Substitutions in a minibinder against dihydroorotate dehydrogenase B

The target was the catalytic subunit of a bacterial NAD(+)-dependent dihydroorotate dehydrogenase B, an enzyme of pyrimidine biosynthesis. The sequence used may represent only one domain.

Target sequence: MSIKLSPFFSSITAMTRKLDAAGADGLVLFNRFYQPDIDLETLEVKPGVVLSSSSDLRLPLRWIAILHGKLQASLAGTTGVHTAADAVKLIMAGADVAQMCAALLVNGPAHLGKVLKDMQAWMEKNGYESVDKMKGSMSQKNVAEPAAYERANYIKALNQYKIK

Starting design, an 81-residue minibinder: RRRLFRVVNLAFDVAFDVLKRARDDDDDDESWTRREGGIRINYERVRIKGSDIYVLLFRLEDDDDDDELVIAVLIFPSRRR

In silico complex, binder last:
Amino acid sequence: MSIKLSPFFSSITAMTRKLDAAGADGLVLFNRFYQPDIDLETLEVKPGVVLSSSSDLRLPLRWIAILHGKLQASLAGTTGVHTAADAVKLIMAGADVAQMCAALLVNGPAHLGKVLKDMQAWMEKNGYESVDKMKGSMSQKNVAEPAAYERANYIKALNQYKIK
Amino acid sequence: RRRLFRVVNLAFDVAFDVLKRARDDDDDDESWTRREGGIRINYERVRIKGSDIYVLLFRLEDDDDDDELVIAVLIFPSRRR
């Protein structure tokens, strides 16, 4: 049984550990909500999905990287997968599953073939013979600086934008 | 509508089941068609040639509409746990 998570939990780590202990087979990061808009030209409520972009990937990416290797449940990323780079980042963070929907809506279903072809090309260029060798290689468990995924590094990241 | 959320939930349940069975499966493709309250769901599972990636394709057709929604789910099996 898969369980879809909201990013608004006060402690994602505590919640995921409880769900894993209860026997969840997979955890999906993260559930998205229907978000209507207002069309200012027609003055109508515009029903629809706020389509994700590659920038939306950063939240599930972080939490998959933190959780990889710490749970029995499989991990799925649902948001922000548009390109081969997006998919590769999720795999390297430790994702077992990635969903692609918004990218196919925007670019058409043939876009999937391009993403897969580009993933294979990236792996060949970088010496990864299989997804298995790549999965989790950049997870918190496996990186040189595991603290880079922690909230406390936010101040450090801001300092990197400034020379002083 | 709620029907889309049900199909997305189904897609992930199928994906995690495929992930569990991937190391025991032969490389055979799989497909089926099923209806969920006026939506026709066409499912295909394909192993990508020359890789260890599986792709699940869910093509959703509304009975009252020609529109088709495609959801792709990429499965990254692991040989070591």
């Amino acid at each position: 049984m898969s369980i879809k998570l909201s990013p608004f939990f006060s402690s994602i780590t505590a919640m995921t550990r409880k769900l894993d202990a209860a026997g969840a087979d997979g955890l999906v990061l993260f559930n998205r909500f229907y978000q209507p808009d207002i069309d200012l030209e027609t003055l109508e409520v515009k029903p629809g999905v706020v389509l994700s972009s590659s920038s939306d990937l950063r939240l599930p990416l972080r939490w998959i990287a933190i959780l990889h290797g710490k749970l029995q449940a499989s991990l799925a990323g649902t948001t922000g997968v548009h390109t081969a780079a997006d998919a590769v980042k999720l795999i390297m963070a430790g994702a077992d599953v990635a969903q692609m929907c918004a990218a196919l809506l925007v670019n058409g279903p043939a876009h999937l073939g391009k993403v897969l072809k580009d993933m294979q090309a990236w792996m060949e260029k970088n010496g990864y013979e299989s997804v298995d060798k790549m999965k989790g290689s950049m997870s918190q468990k496996n990186v040189a600086e595991p603290a880079a995924y922690e909230r406390a590094n936010y101040i450090k990241a801001l300092n990197q934008y400034k020379i002083k | 509508r709620r029907r889309l959320f049900r199909v997305v939930n189904l897609a992930f349940d199928v994906a995690f089941d495929v992930l569990k069975r991937a190391r025991d499966d032969d490389d055979d493709d799989e497909s089926w068609t099923r209806r969920e309250g006026g939506i026709r769901i066409n499912y295909e599972r394909v192993r990508i040639k020359g890789s260890d990636i599986y792709v699940l394709l869910f093509r959703l057709e509304d009975d009252d509409d020609d529109d088709e929604l495609v959801i792709a789910v990429l499965i990254f099996p692991s040989r070591r746990r």

The site combined several target strands with neighbouring helices and loops. The binder's first helix lay across those strands, its fourth strand paired with the target's backbone at Ala98 and Met100, and its second and third strands reached the helices. All structures and binding effects described here came from computation, not from experiment. Each mutant was made from the best design so far and compared with it.

Mutant 1. Asp13Asn and Ile75Glu changed a helix residue that hydrogen-bonded to the target's Ser2 and a strand residue that rested on the target's Val97. Predicted binding was reduced, and both were discarded. Asn13 only grazed the target's Lys4, Glu75 only grazed its Asp96, and the binder's Phe12 and Ala15 also left Val97. Lost hydrogen bonds or a charge beside a nonpolar patch could each have been responsible.

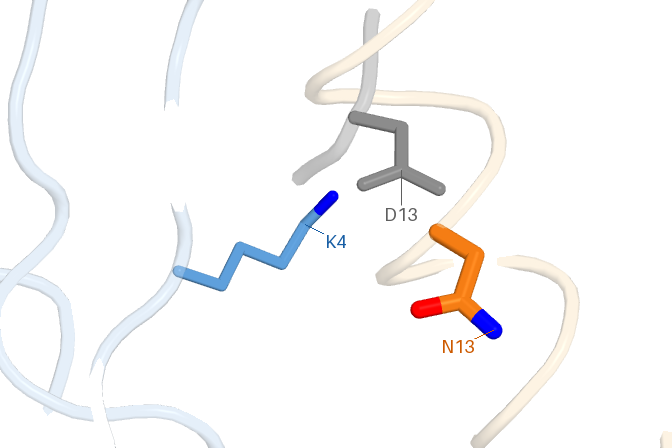
Asp13Asn near the target's Lys4, with the old binder laid onto the new pose, the old side chain in gray, the new in orange and target residues in blue. Here and below, any dashes link polar atoms that lie close in one sampled model; only those that persist from model to model count as bonds in the text.

Mutant 2. Phe76Tyr added a hydroxyl to a loop residue that nestled among the target's Ile91, Asp96, Val97, Ala98 and Val131, its backbone hydrogen-bonding to Asp96 and Lys135. The mutant scored below the starting design and was dropped. Tyr76 still touched Ile91, Asp96 and Val131, but lost the other two contacts and both hydrogen bonds. This largely nonpolar pocket probably could not accommodate the hydroxyl without displacing the ring.

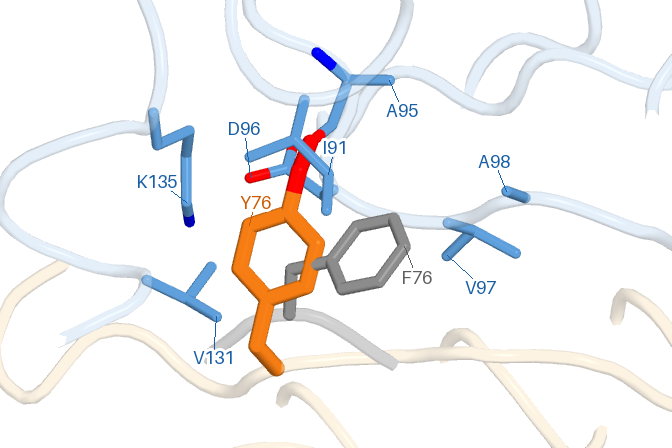
Phe76Tyr among the target's Ile91, Asp96, Val97, Ala98, Val131 and Lys135.

Mutant 3. Phe16Thr was paired with Leu74Ile. From the helix, Phe16 had covered the target's Ser2, Gly26, Val28, Ser74, Ala76 and Val97, while the binder's Leu74 made a backbone hydrogen bond to the target's Ala98. The result was a predicted loss, so neither stayed. Ile74 preserved that bond and reached the target's Leu116, but Thr16 touched only Asp25 on the target. Removing a broad ring from the strand surface was the likelier cause, though it was not tested alone.

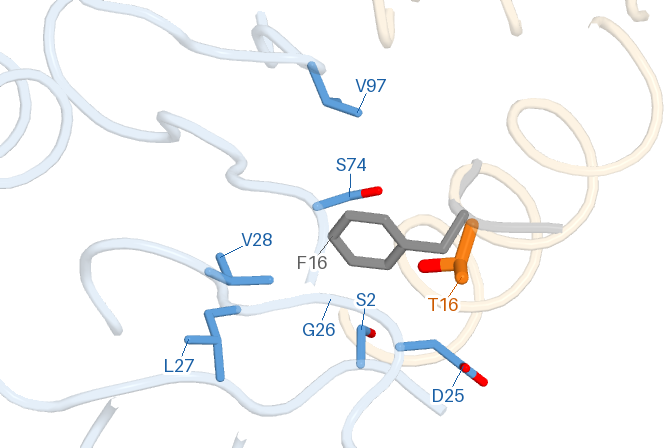
Phe16Thr with the target's Ser2, Asp25, Gly26, Val28, Ser74 and Val97.

Mutant 4. Gly50Lys placed a long, positive side chain in a loop that had only brushed the target's Gln120. Predicted binding was improved, and this became the best design so far. Lys50 lay against Gln120 and formed a salt bridge with the target's Glu124. The neighbouring binder residue Ser51 gained contact with the target's Met123 and a backbone hydrogen bond to its Val131, although the binder's Asp52 let go of Val131. Positive charge may have suited this acidic region, or replacing flexible glycine may have steadied the loop.

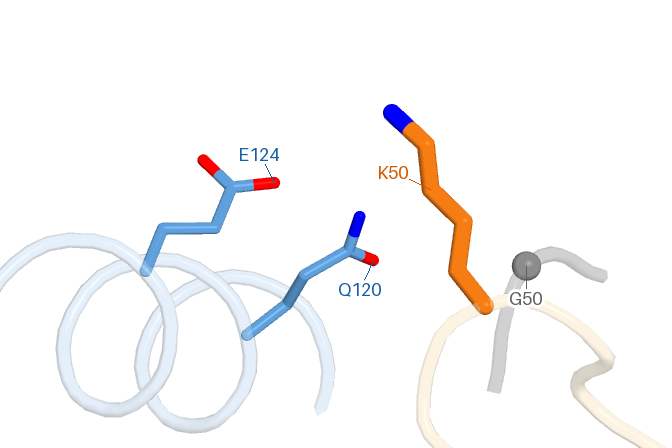
Gly50Lys beside the target's Gln120 and Glu124.

Mutant 5. Phe76His and Ser78Gln altered the pocket phenylalanine and a nearby serine that hydrogen-bonded to the target's Lys135. A large predicted loss followed, and the pair was rejected. His76 made hydrogen bonds to the target's Asp132 and Lys135 but no longer packed against Ile91, Val97 or Ala98. Gln78 made only glancing contact, and the binder's Lys50 lost its salt bridge. New polar contacts apparently could not make up for the lost packing, though either substitution may have contributed.

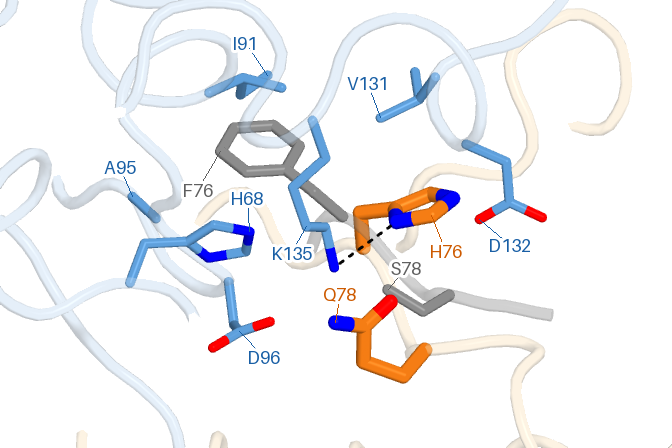
Phe76His and Ser78Gln near the target's Ile91, Asp96, Val131, Asp132 and Lys135.

Mutant 6. Ser51Met changed the strand residue touching the target's Met123 and Val131, and Phe76Asn made the residue in the Ile91 pocket small and polar. This mutant scored below the best design so far and was set aside. Met51 spread across the target's Leu116, Met119, Gln120 and Met123. Asn76 withdrew toward the target's Asp132 and Lys135, losing its backbone bond to Asp96. The vacated pocket plausibly outweighed anything methionine offered.

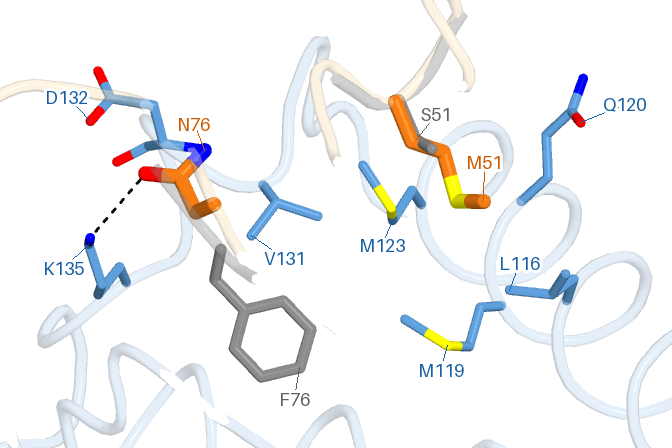
Ser51Met and Phe76Asn with the target's Leu116, Met119, Gln120, Met123, Val131, Asp132 and Lys135.

Mutant 7. Ile71Asp put a charge on the fourth strand, where isoleucine had leaned on the target's Gln99 and Cys101. Predicted binding was essentially unchanged, and Ile71 was retained. Asp71 gave up Cys101 but stayed against Gln99 and hydrogen-bonded to it. Because glutamine's amide can donate a hydrogen bond to a carboxylate, the exchange may have been roughly even.

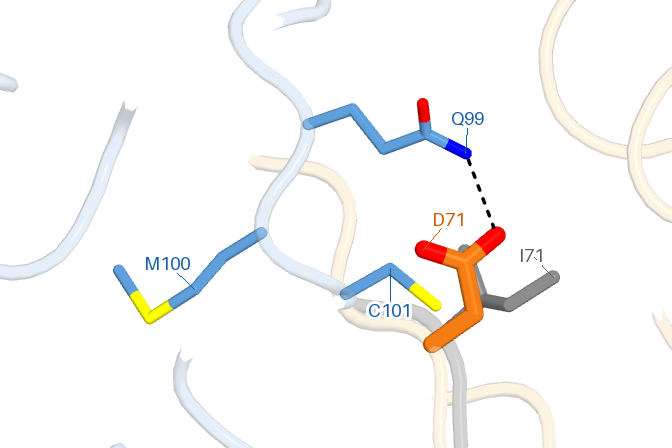
Ile71Asp beside the target's Gln99, Met100 and Cys101.

Mutant 8. Phe12Asn and Phe16Tyr changed both aromatic residues of the helix. Phe12 had touched the target's Lys4, Val28, Ala76, Val97 and Gln99, and Phe16 the adjoining surface around Gly26. The mutant scored far below the best design so far and went no further. The binder shifted on the target, leaving Asn12 barely reaching the target's Arg32 and Tyr16 against its Lys4. The binder's Asp13 also lost its hydrogen bonds. The two phenylalanines had probably seated the helix together, but their separate shares could not be determined.

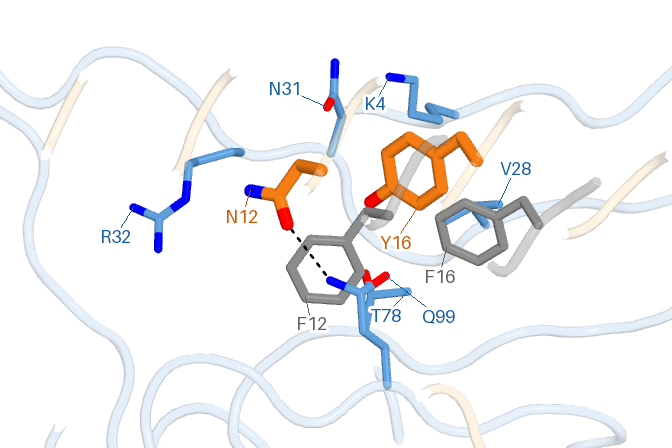
Phe12Asn and Phe16Tyr near the target's Lys4, Val28, Arg32 and Gln99, with the old binder laid onto the new pose.

Mutant 9. Val70Glu and Leu74Ile both fell on the fourth strand, where Val70 touched the target's Leu104 and Leu74 paired with the target's Ala98. They brought a predicted loss and were not kept. Glu70 lay against the target's Pro109 instead of Leu104, while Ile74 maintained the backbone bond. A carboxylate may have been a poor match for these nonpolar neighbours. However, Leu74Ile had also been present in mutant 3 and could have contributed to both losses.

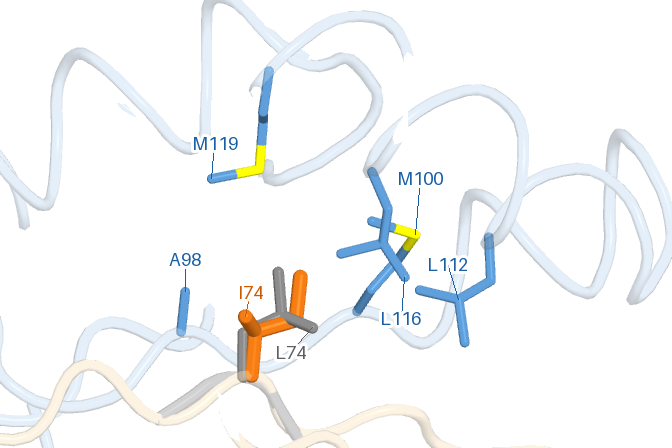
Leu74Ile with the target's Ala98, Met100, Leu112, Leu116 and Met119.

Mutant 10. Ile53Leu moved the branch point of a third-strand side chain that sat against the target's Val131. The mutant scored about level with the best design so far, so Ile53 remained. Leu53 made the same contact, suggesting that either nonpolar shape served here.

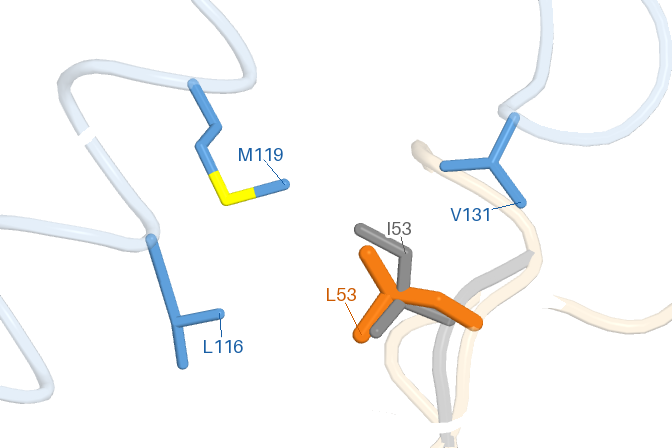
Ile53Leu near the target's Leu116, Met119 and Val131.

Mutant 11. Leu19His replaced a helix residue lying against the target's Asp96, and Phe76Leu exchanged the ring in the Ile91 pocket for a smaller aliphatic group. Predicted binding was sharply reduced, and neither was carried forward. His19 stayed on Asp96 and added a hydrogen bond to the target's Ser74. Leu76 reached the target's Ile91 and Val131 but missed Val97 and Ala98, as every earlier replacement of Phe76 had. Nonpolar character alone was perhaps insufficient, although His19 may have shared the blame.

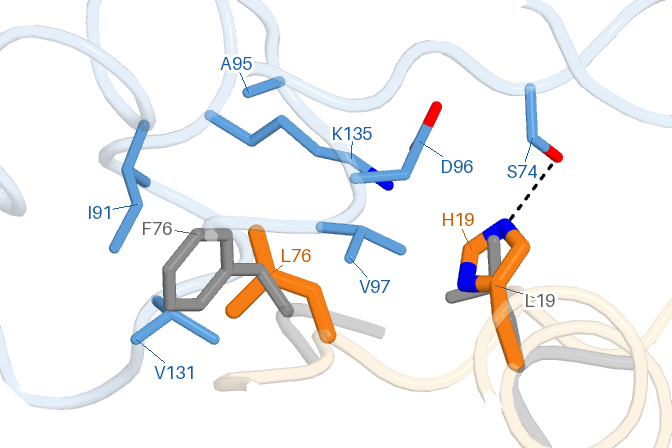
Leu19His and Phe76Leu with the target's Ser74, Ile91, Asp96, Val97, Val131 and Lys135.

Mutant 12. Lys50Arg swapped one positive side chain for another in the loop contacting the target's Gln120 and Glu124. There was no clear predicted change, and Lys50 stayed. Arg50 lost both contacts and only skimmed the target's Glu129. The Glu124 salt bridge therefore seemed dispensable, and the gain in mutant 4 more likely reflected general charge attraction or the removal of glycine.

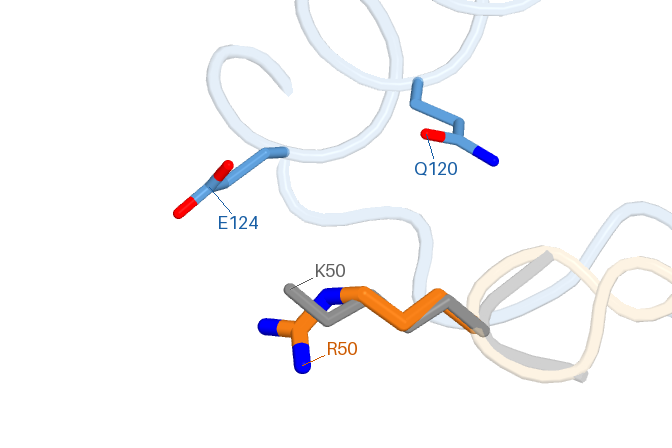
Lys50Arg near the target's Gln120 and Glu124.

Mutant 13. Val73Gln changed a strand residue in light contact with the target's Val97, Ala98 and Gln99, and Arg79Asn changed a loop residue bound to the target's Asp132. Predicted binding stayed about the same, and the pair was not adopted. Gln73 hydrogen-bonded to Gln99, while Asn79 kept both the packing and the hydrogen bond to Asp132. That bond came from the binder's backbone, which may explain why arginine was replaceable.

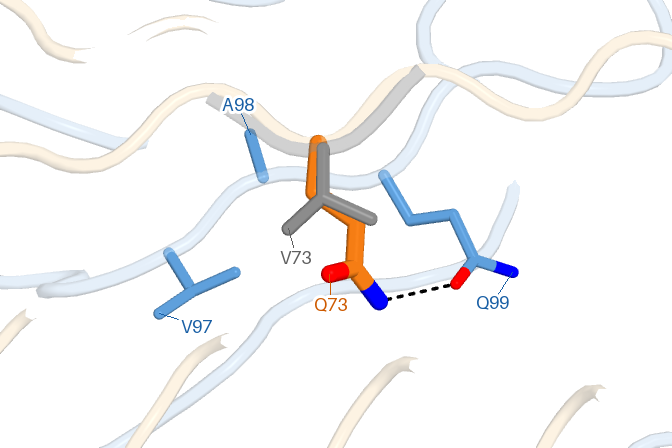
Val73Gln beside the target's Val97, Ala98 and Gln99.

Mutant 14. Ser51Asn enlarged the residue that touched the target's Met123 and paired with the backbone of its Val131. The mutant scored on a par with the best design so far, leaving Ser51 in place. Asn51 kept both interactions and added a hydrogen bond to the target's Gln120. Such a bond may yield little when it merely replaces bonds to water.

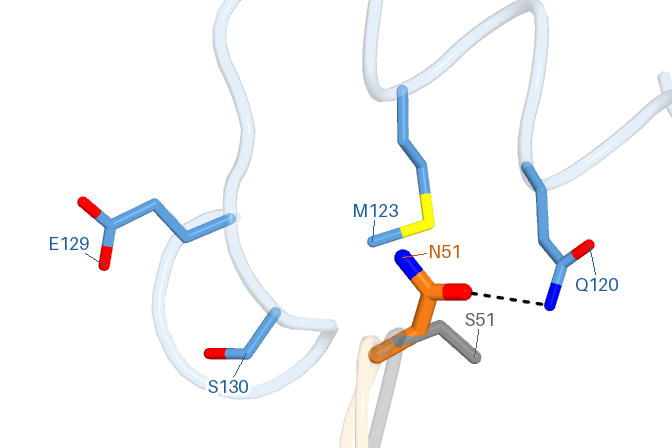
Ser51Asn with the target's Gln120, Met123, Glu129 and Ser130.

Mutant 15. Arg2Pro and Gly37Glu altered two loop residues, neither of which had lasting contact with the target. The mutant scored above the best design so far and took its place. Neither new residue made steady contact either. Elsewhere, the binder's Arg23 gained a hydrogen bond to the target's Ser74, and its Ile48 settled on the target's Gln120 and Met123, while its Phe12 lost Lys4 and Val97. The contacts did not explain the gain, which may have arisen indirectly through the binder's conformation or charge.

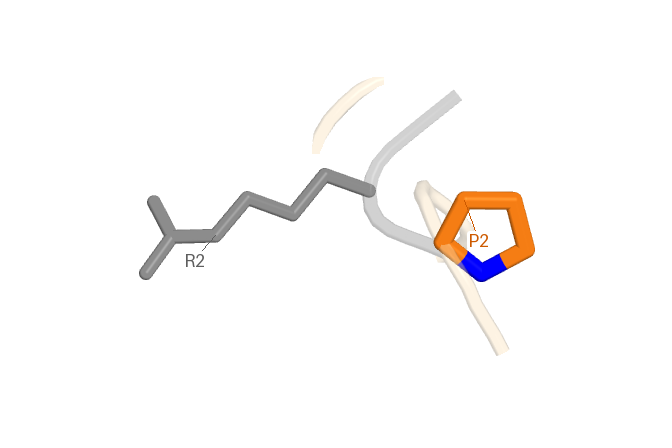
Arg2Pro, with the old binder laid onto the new pose and no target residue close enough to be drawn.

The overall best design was mutant 15, carrying Arg2Pro, Gly37Glu and Gly50Lys. It scored above the starting design, and its interface was predicted with confidence. In this model, the binder's Lys50 formed its salt bridge with the target's Glu129.

Final design: RPRLFRVVNLAFDVAFDVLKRARDDDDDDESWTRREEGIRINYERVRIKKSDIYVLLFRLEDDDDDDELVIAVLIFPSRRR

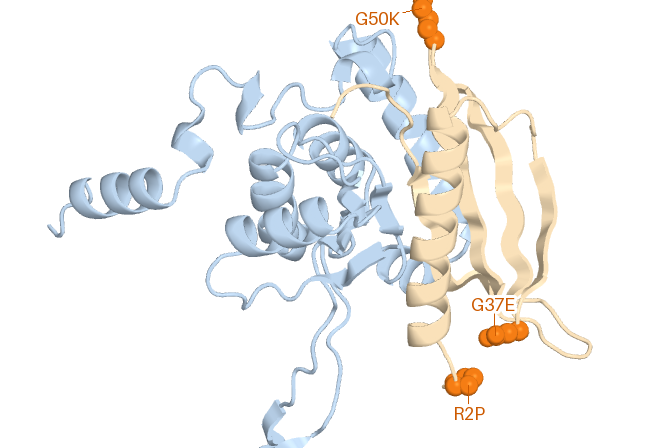
The whole final complex, with the target in pale blue, the binder in pale orange and side chains that differ from the start as orange spheres.

The predictions favored a binder with two aromatic anchors. One was Phe76, in the pocket formed by the target's Ile91, Val97, Ala98 and Val131. The other was the Phe12 and Phe16 pair, lying over the target's Val28 and Ala76. Between them ran backbone pairing from binder positions 72, 74 and 76 to the target's Met100, Ala98 and Asp96. Binder position 50 did better with a long, positive side chain than with glycine, near the target's Glu124 and Glu129.

There was more latitude at binder position 51 (serine or asparagine), 53 (isoleucine or leucine), and 71 and 73, where polar side chains could bond to the target's Gln99. The predictions argued against shrinking the anchors or making them polar, even when new hydrogen bonds appeared. More tentatively, since the evidence came from paired substitutions, they favored keeping the binder's Asp13 and Leu74 and avoiding acidic side chains at positions 70 and 75.